# Nanobody replacements against the toxin RelE

The target is the addiction module toxin RelE from Campylobacterota.

Target sequence: MTFKTTELFDKQAKKLSKKYKNLKNDLKLLIGDFESLHQSSTSIQKNLYKIRLANSNKNKGKSAGYRIYYYVKVEETTYLLTIYDKSDVEIIDEDLLIELIENL

Starting nanobody, numbered sequentially along the chain: QVQLVESGGGLVRPGGSLRLSCAASGSTSDIVATGWYRQAPGKQRELVARIFSNGRIDYADSVKGRFTISRDNAKNAVYLQMNSLKPEDTAVYYCNALVLDYKLKDYWGQGTQVTVSS

Predicted complex (target, then binder):
């Protein structure tokens, strides 16, 4: 499984890393355990998924942590599209997700 | 920030063995996966084997049972033992490191030629 990120994901992750110093380790868990985590992820539509990832900077579970949308291409590439923490406004524009996918 | 140096390629007869080595240097603490890709002339680069920092290992179906990836954390080195080599294994083999800080970045070695021929 090859992993890539969008420019939006990179920008959001950089901003989050300033607020949450342990973000890098949380994302390492995502990458290392991806196959297991993917099996339990929420399917949004064909090849588009949402996963909850615990924010280890908070002493709380996955429901209070990060949200990551990702797209799985048939050719074994997973694109991380967006990331946010639930404490932010939890509105994801589905048209934005479609646009991100179309620009892959 | 990560440099990768491969070694161990060469010419071998069908059925033979080779051991590739990849030494990583630089900012290696952020590496989340290290492995081997290969590219034959006129073909796309493909994953051969990869070991994740948590110990999980992926193999391409075409090499399962013949190739073994291993890691020496003390030396920051990853190895590919290639047994029962076939002419179809002929390719340039590249070491790859997937590095995660706030973004994912691939680092590549220079490549080492493996030729399996009578």

All structures and binding changes here are a model's predictions, not measurements.

## Variant 1: L104W

Q: What happens when L104, in the binder's CDR3 loop, becomes tryptophan?

A: The variant ranks worse than the starting design, which remains the running best. Neither is placed reliably on the target, so contacts cannot explain the cost of the larger side chain.

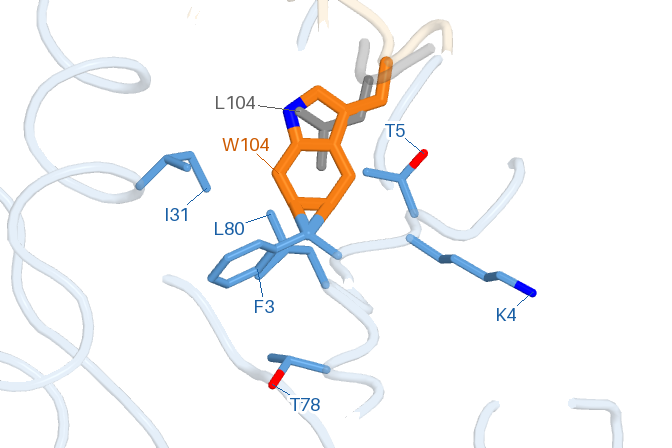
L104W near target F3, K4 and T5, with the old side chain gray, the new one orange and target residues blue. The close-ups each come from a single predicted structure, whose polar contacts are dashed; the discussion ignores those that don't recur across predictions.

## Variant 2: Y102I

Q: How does isoleucine fare in place of Y102 in CDR3?

A: It is predicted to be neutral and is not kept. Binder I102 rests against A13 and K14 on a target helix, but the uncertain starting pose prevents a comparison with tyrosine.

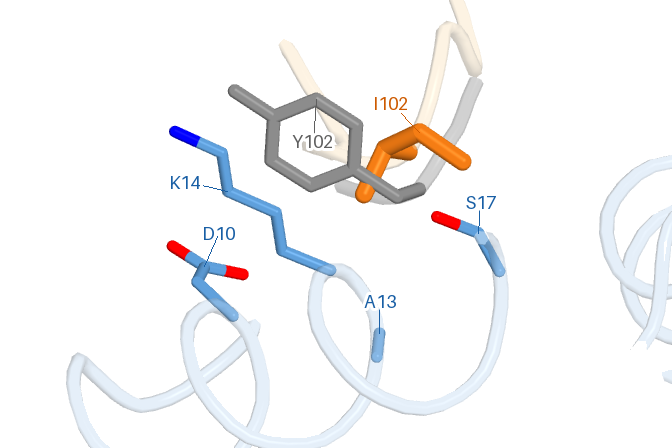
Y102I beside target D10, A13, K14 and S17.

## Variant 3: R50T+L98Y+L100R

Q: Suppose CDR2 takes R50T while CDR3 takes L98Y+L100R. What follows?

A: The calculation disfavors the combination. A positive charge moves between loops and two leucines give way to larger, more polar residues, but with no dependable pose the cause stays open.

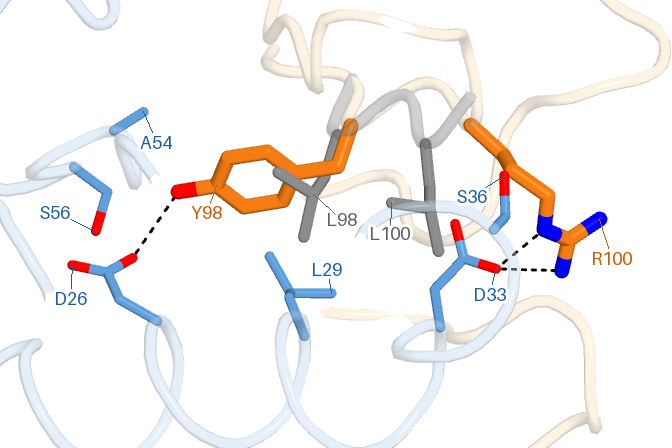
L98Y+L100R near target D26, L29, D33 and S36, with the old binder laid onto the new pose.

## Variant 4: N54Y+L98A+L100V

Q: What about adding a ring to CDR2 with N54Y and trimming CDR3 with L98A+L100V?

A: This is predicted to weaken binding. The binder's placement remains uncertain, and no single replacement can be blamed.

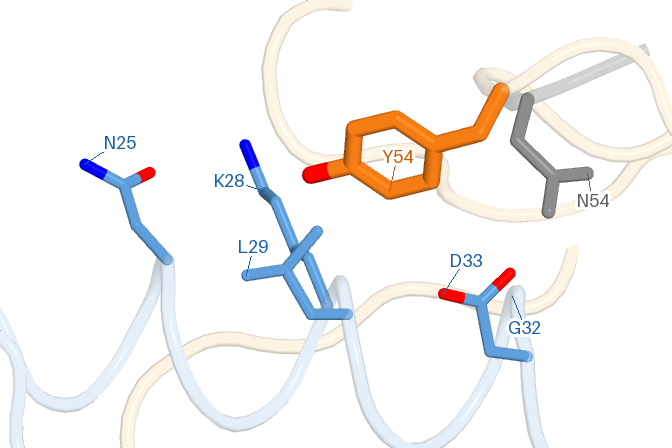
N54Y near target K28, L29, G32 and D33.

## Variant 5: R50K+D58Y+L100D

Q: How does the binder respond to R50K+D58Y in CDR2 with L100D in CDR3?

A: It ranks worse. An acid leaves CDR2 and another replaces a hydrophobic residue in CDR3, though there are no trustworthy contacts to show which change matters.

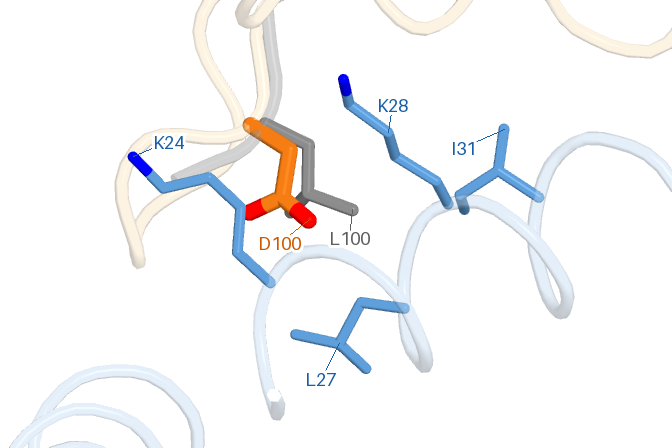
L100D near target K24, L27, K28 and I31.

## Variant 6: F52T+L100S

Q: What do two small hydroxyl side chains do, F52T in CDR2 and L100S in CDR3?

A: Together they are predicted to be deleterious. Losing hydrophobic surface may be the reason, but the pose is too uncertain to confirm it.

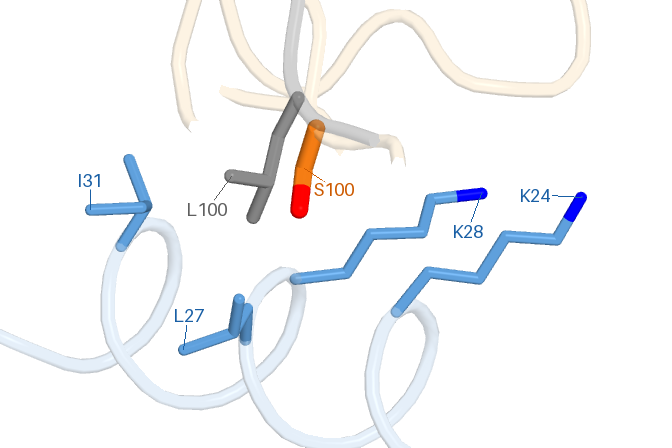
L100S near target K24, L27, K28 and I31.

## Variant 7: D30A

Q: What comes of removing a negative charge from CDR1 with D30A?

A: The variant is disfavored by the calculation, so the start is still the running best. The aspartate seems to contribute something, although neither structure reliably identifies a partner.

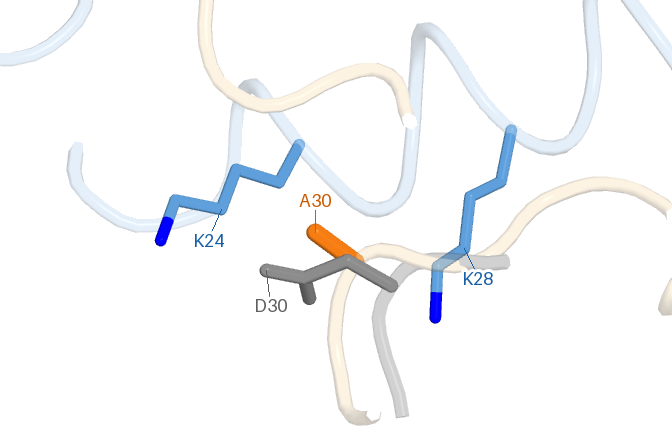
D30A near target K24 and K28.

## Variant 8: V32A

Q: And if alanine instead replaces V32, in the same loop?

A: V32A ranks better and becomes the running best. The binder now has a well-defined pose, with its A32 just grazing target K28. So slight a contact suggests that the gain comes from removing bulk, perhaps letting CDR1 settle against the helix.

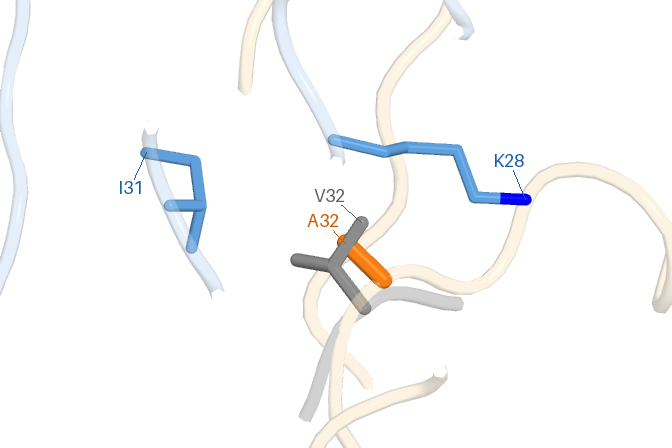
V32A beside target K28 and I31.

## Variant 9: Y102L

Q: With V32A in place, what does Y102L do in CDR3?

A: It is predicted to weaken binding. Binder Y102 lies against target A13 and K14, whereas with leucine the pose becomes uncertain again. A broad ring may suit that surface, though the earlier neutral isoleucine suggests that its value depends on the rest of the binder or on the shape replacing it.

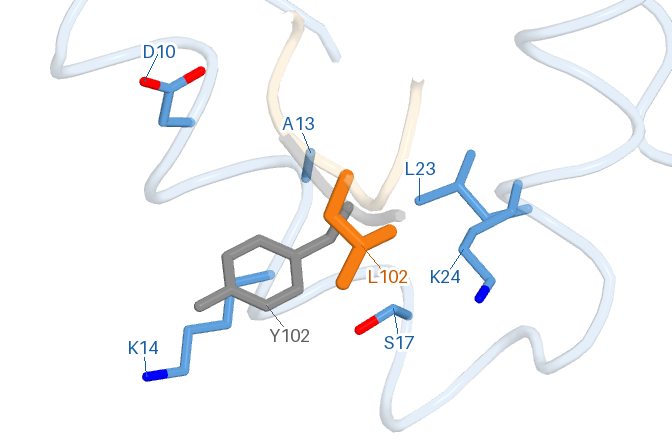
Y102L among target D10, A13, K14, S17 and K24.

## Variant 10: I31F+F52K

Q: What if CDR1 gains a ring through I31F and CDR2 trades one for a charge through F52K?

A: The pair ranks worse. Beforehand, binder I31 only brushes target K28, while binder F52 covers target I31 and G32. Afterward the binder has no reliable placement. Lysine plausibly fits that nonpolar patch poorly, but I31F may share the blame.

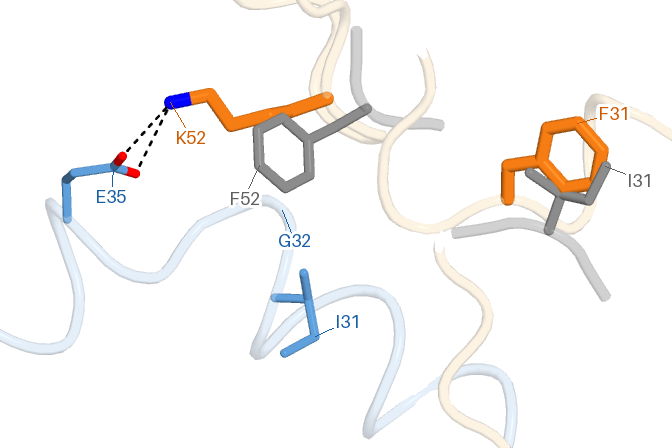
I31F+F52K with target I31, G32 and E35.

## Variant 11: S53Y+R56N

Q: Where does S53Y+R56N, wholly within CDR2, rank?

A: It ranks far better, and both replacements join V32A in the running best. Binder S53 scarcely reaches target K28, but Y53 lies across K28 and L29. Binder R56 hydrogen-bonds to the backbone of target I31 and G32; N56 keeps the G32 bond and adds one to target D33. Binder A32 also settles onto target K28.

The tyrosine probably buries the leucine and the lysine's hydrocarbon stem, while the compact asparagine may fit close to the helix. Their separate shares are unknown.

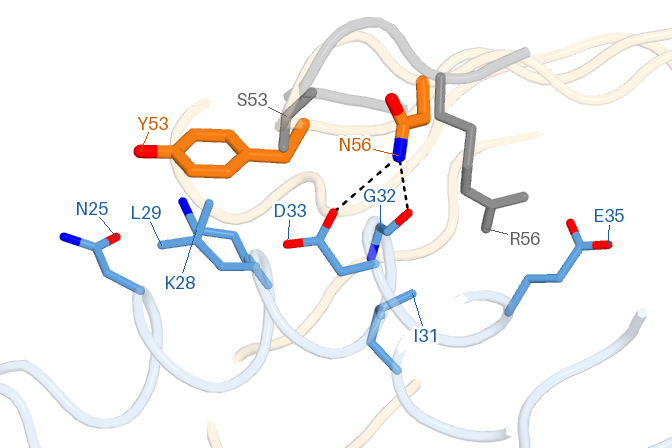
S53Y+R56N along target K28, L29, I31, G32 and D33.

## Variant 12: I31L+N54D+Y102F

Q: What results from one replacement per loop, I31L in CDR1, N54D in CDR2 and Y102F in CDR3?

A: The calculation disfavors the set. Binder L31 grazes target K28 as isoleucine does, and F102 extends its packing from target K14 to S17 and K24. Binder D54 still meets target G32, but positions 54 and 56 both lose their hydrogen bonds to target D33. The likeliest culprit is N54D, which swaps a hydrogen-bond donor for a negative charge beside another acid.

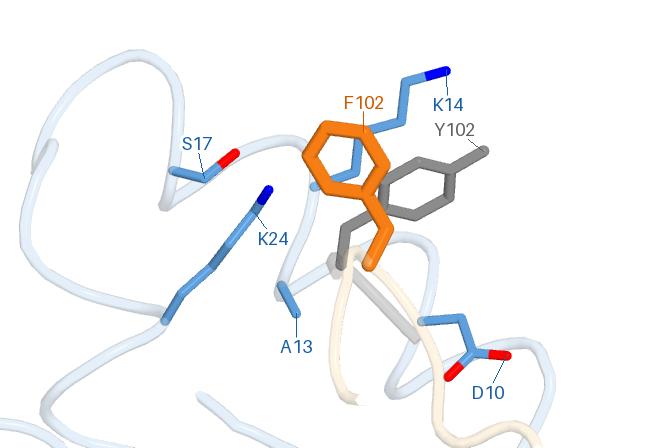
Y102F beside target K14, S17 and K24.

## Variant 13: R50K+F52L

Q: In CDR2, R50K+F52L preserves both charge and hydrophobic character. How does it fare?

A: It is predicted to weaken binding greatly. Binder K50 retains the hydrogen bond to the backbone of target M1, and L52 still contacts target I31 and G32. Elsewhere, binder N54 gains a bond to the target G32 backbone, but binder A32 leaves target K28, N56 loses target D33, and D101 loses its salt bridge to target K24. The new shapes may shift how the whole binder sits.

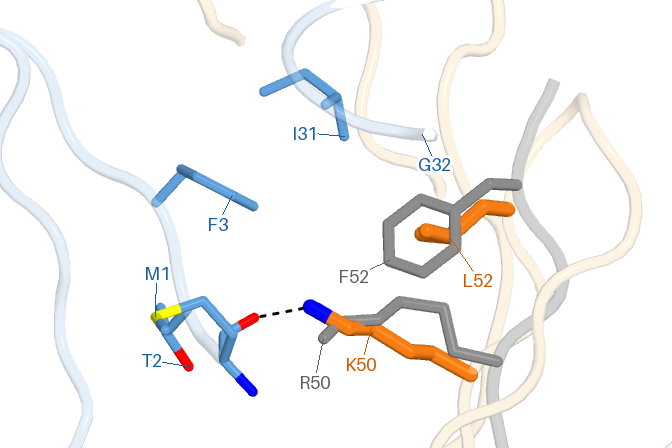
R50K+F52L near target M1, F3, I31 and G32.

## Variant 14: N54D+L98F

Q: What happens when N54D in CDR2 is paired with L98F in CDR3?

A: The variant ranks far worse. Binder position 54 again loses its hydrogen bond to target D33. Binder L98 lightly touches target F3 and I31, whereas the bulkier F98 finds no lasting contact. Suspicion of an acid at 54 grows, although N54D is not tested alone.

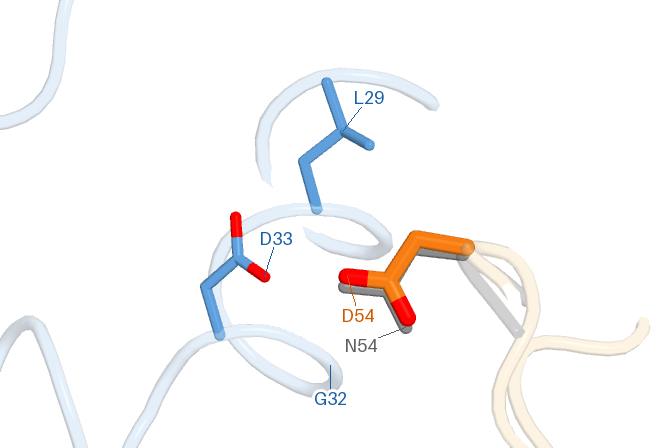
N54D beside target L29, G32 and D33.

## Variant 15: T28I+L100V+K103P

Q: What is the effect of T28I in CDR1 with L100V+K103P in CDR3?

A: The trio is predicted to strengthen binding greatly and gives the new running best. Binder position 28 makes no lasting target contact in either form. V100 keeps leucine's packing against target L27 and K28 and adds K24, while P103 rests on target D10 as lysine does.

Binder D30 now packs against target K24, A32 reaches target I31, and N54 bonds to the target G32 backbone. In exchange, binder N56 loses its bond to target D33, and L104 leaves target K4. Proline and branched valine may stiffen CDR3 in a shape that fits, but none of the three replacements can be credited alone, and L100V also appears in the disfavored variant 4.

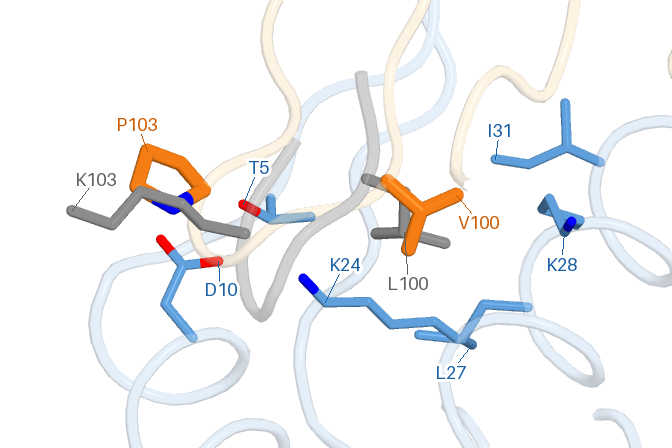
L100V+K103P with target D10, K24, L27 and K28.

## Variant 16: N56T+P103V+L104V

Q: How do beta-branched residues fare, with N56T in CDR2 and P103V+L104V in CDR3?

A: They are strongly disfavored by the calculation. Binder T56 loses asparagine's hydrogen bond to the target G32 backbone, merely skimming G32 and D33. V103 still meets target D10, but the shorter V104 keeps only target T5 and loses F3. Packing also lapses between binder D30 and target K24, and between binder A32 and L98 and target I31. Shorter reach and a looser loop could both contribute.

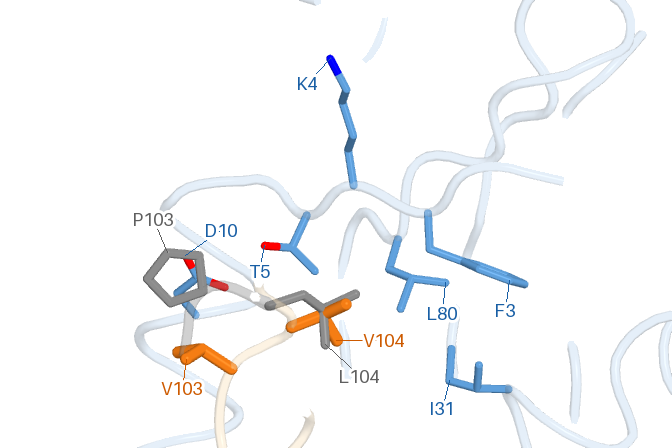
P103V+L104V near target F3, T5 and D10.

## What RelE wants from a binder

The best design overall is variant 15, which carries T28I+V32A+S53Y+R56N+L100V+K103P. It ranks far better than the start, and its interface is confidently predicted.

Final sequence: QVQLVESGGGLVRPGGSLRLSCAASGSISDIAATGWYRQAPGKQRELVARIFYNGNIDYADSVKGRFTISRDNAKNAVYLQMNSLKPEDTAVYYCNALVVDYPLKDYWGQGTQVTVSS

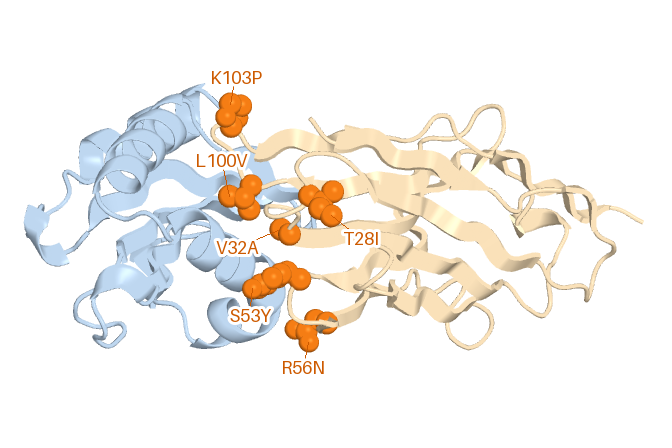
The whole final complex, with the target pale blue, the binder pale orange and side chains that differ from the start as orange spheres.

The predictions favor a binder that covers the helical target surface from K24 to D33. Acids at binder 30 and 101 form salt bridges with target K24. Compact nonpolar residues, binder A32 and V100, fit around target L27, K28 and I31, while binder S29 makes a backbone hydrogen bond with K28. Aromatic rings at binder 52 and 53 cover target I31 and G32, and K28 and L29, respectively, with Y53 also bonding to target N25. Neutral amides at binder 54 and 56 bond to the target G32 backbone, and N54 also to target D33.

Beyond that surface, the favored design has binder R50 bonding to the target M1 backbone, a tyrosine at 102 spanning target D10 to S17, a proline at 103 against target D10, and a leucine at 104 on the target strand at F3 and T5.

The predictions argue against removing the acid at binder 30, and against leucine at 102 or tryptophan at 104. With less certainty, because these replacements come in groups, they also discourage an acid at 54, loss of R50 or the ring at 52, aromatic bulk at 98, and threonine at 56 with valines at 103 and 104.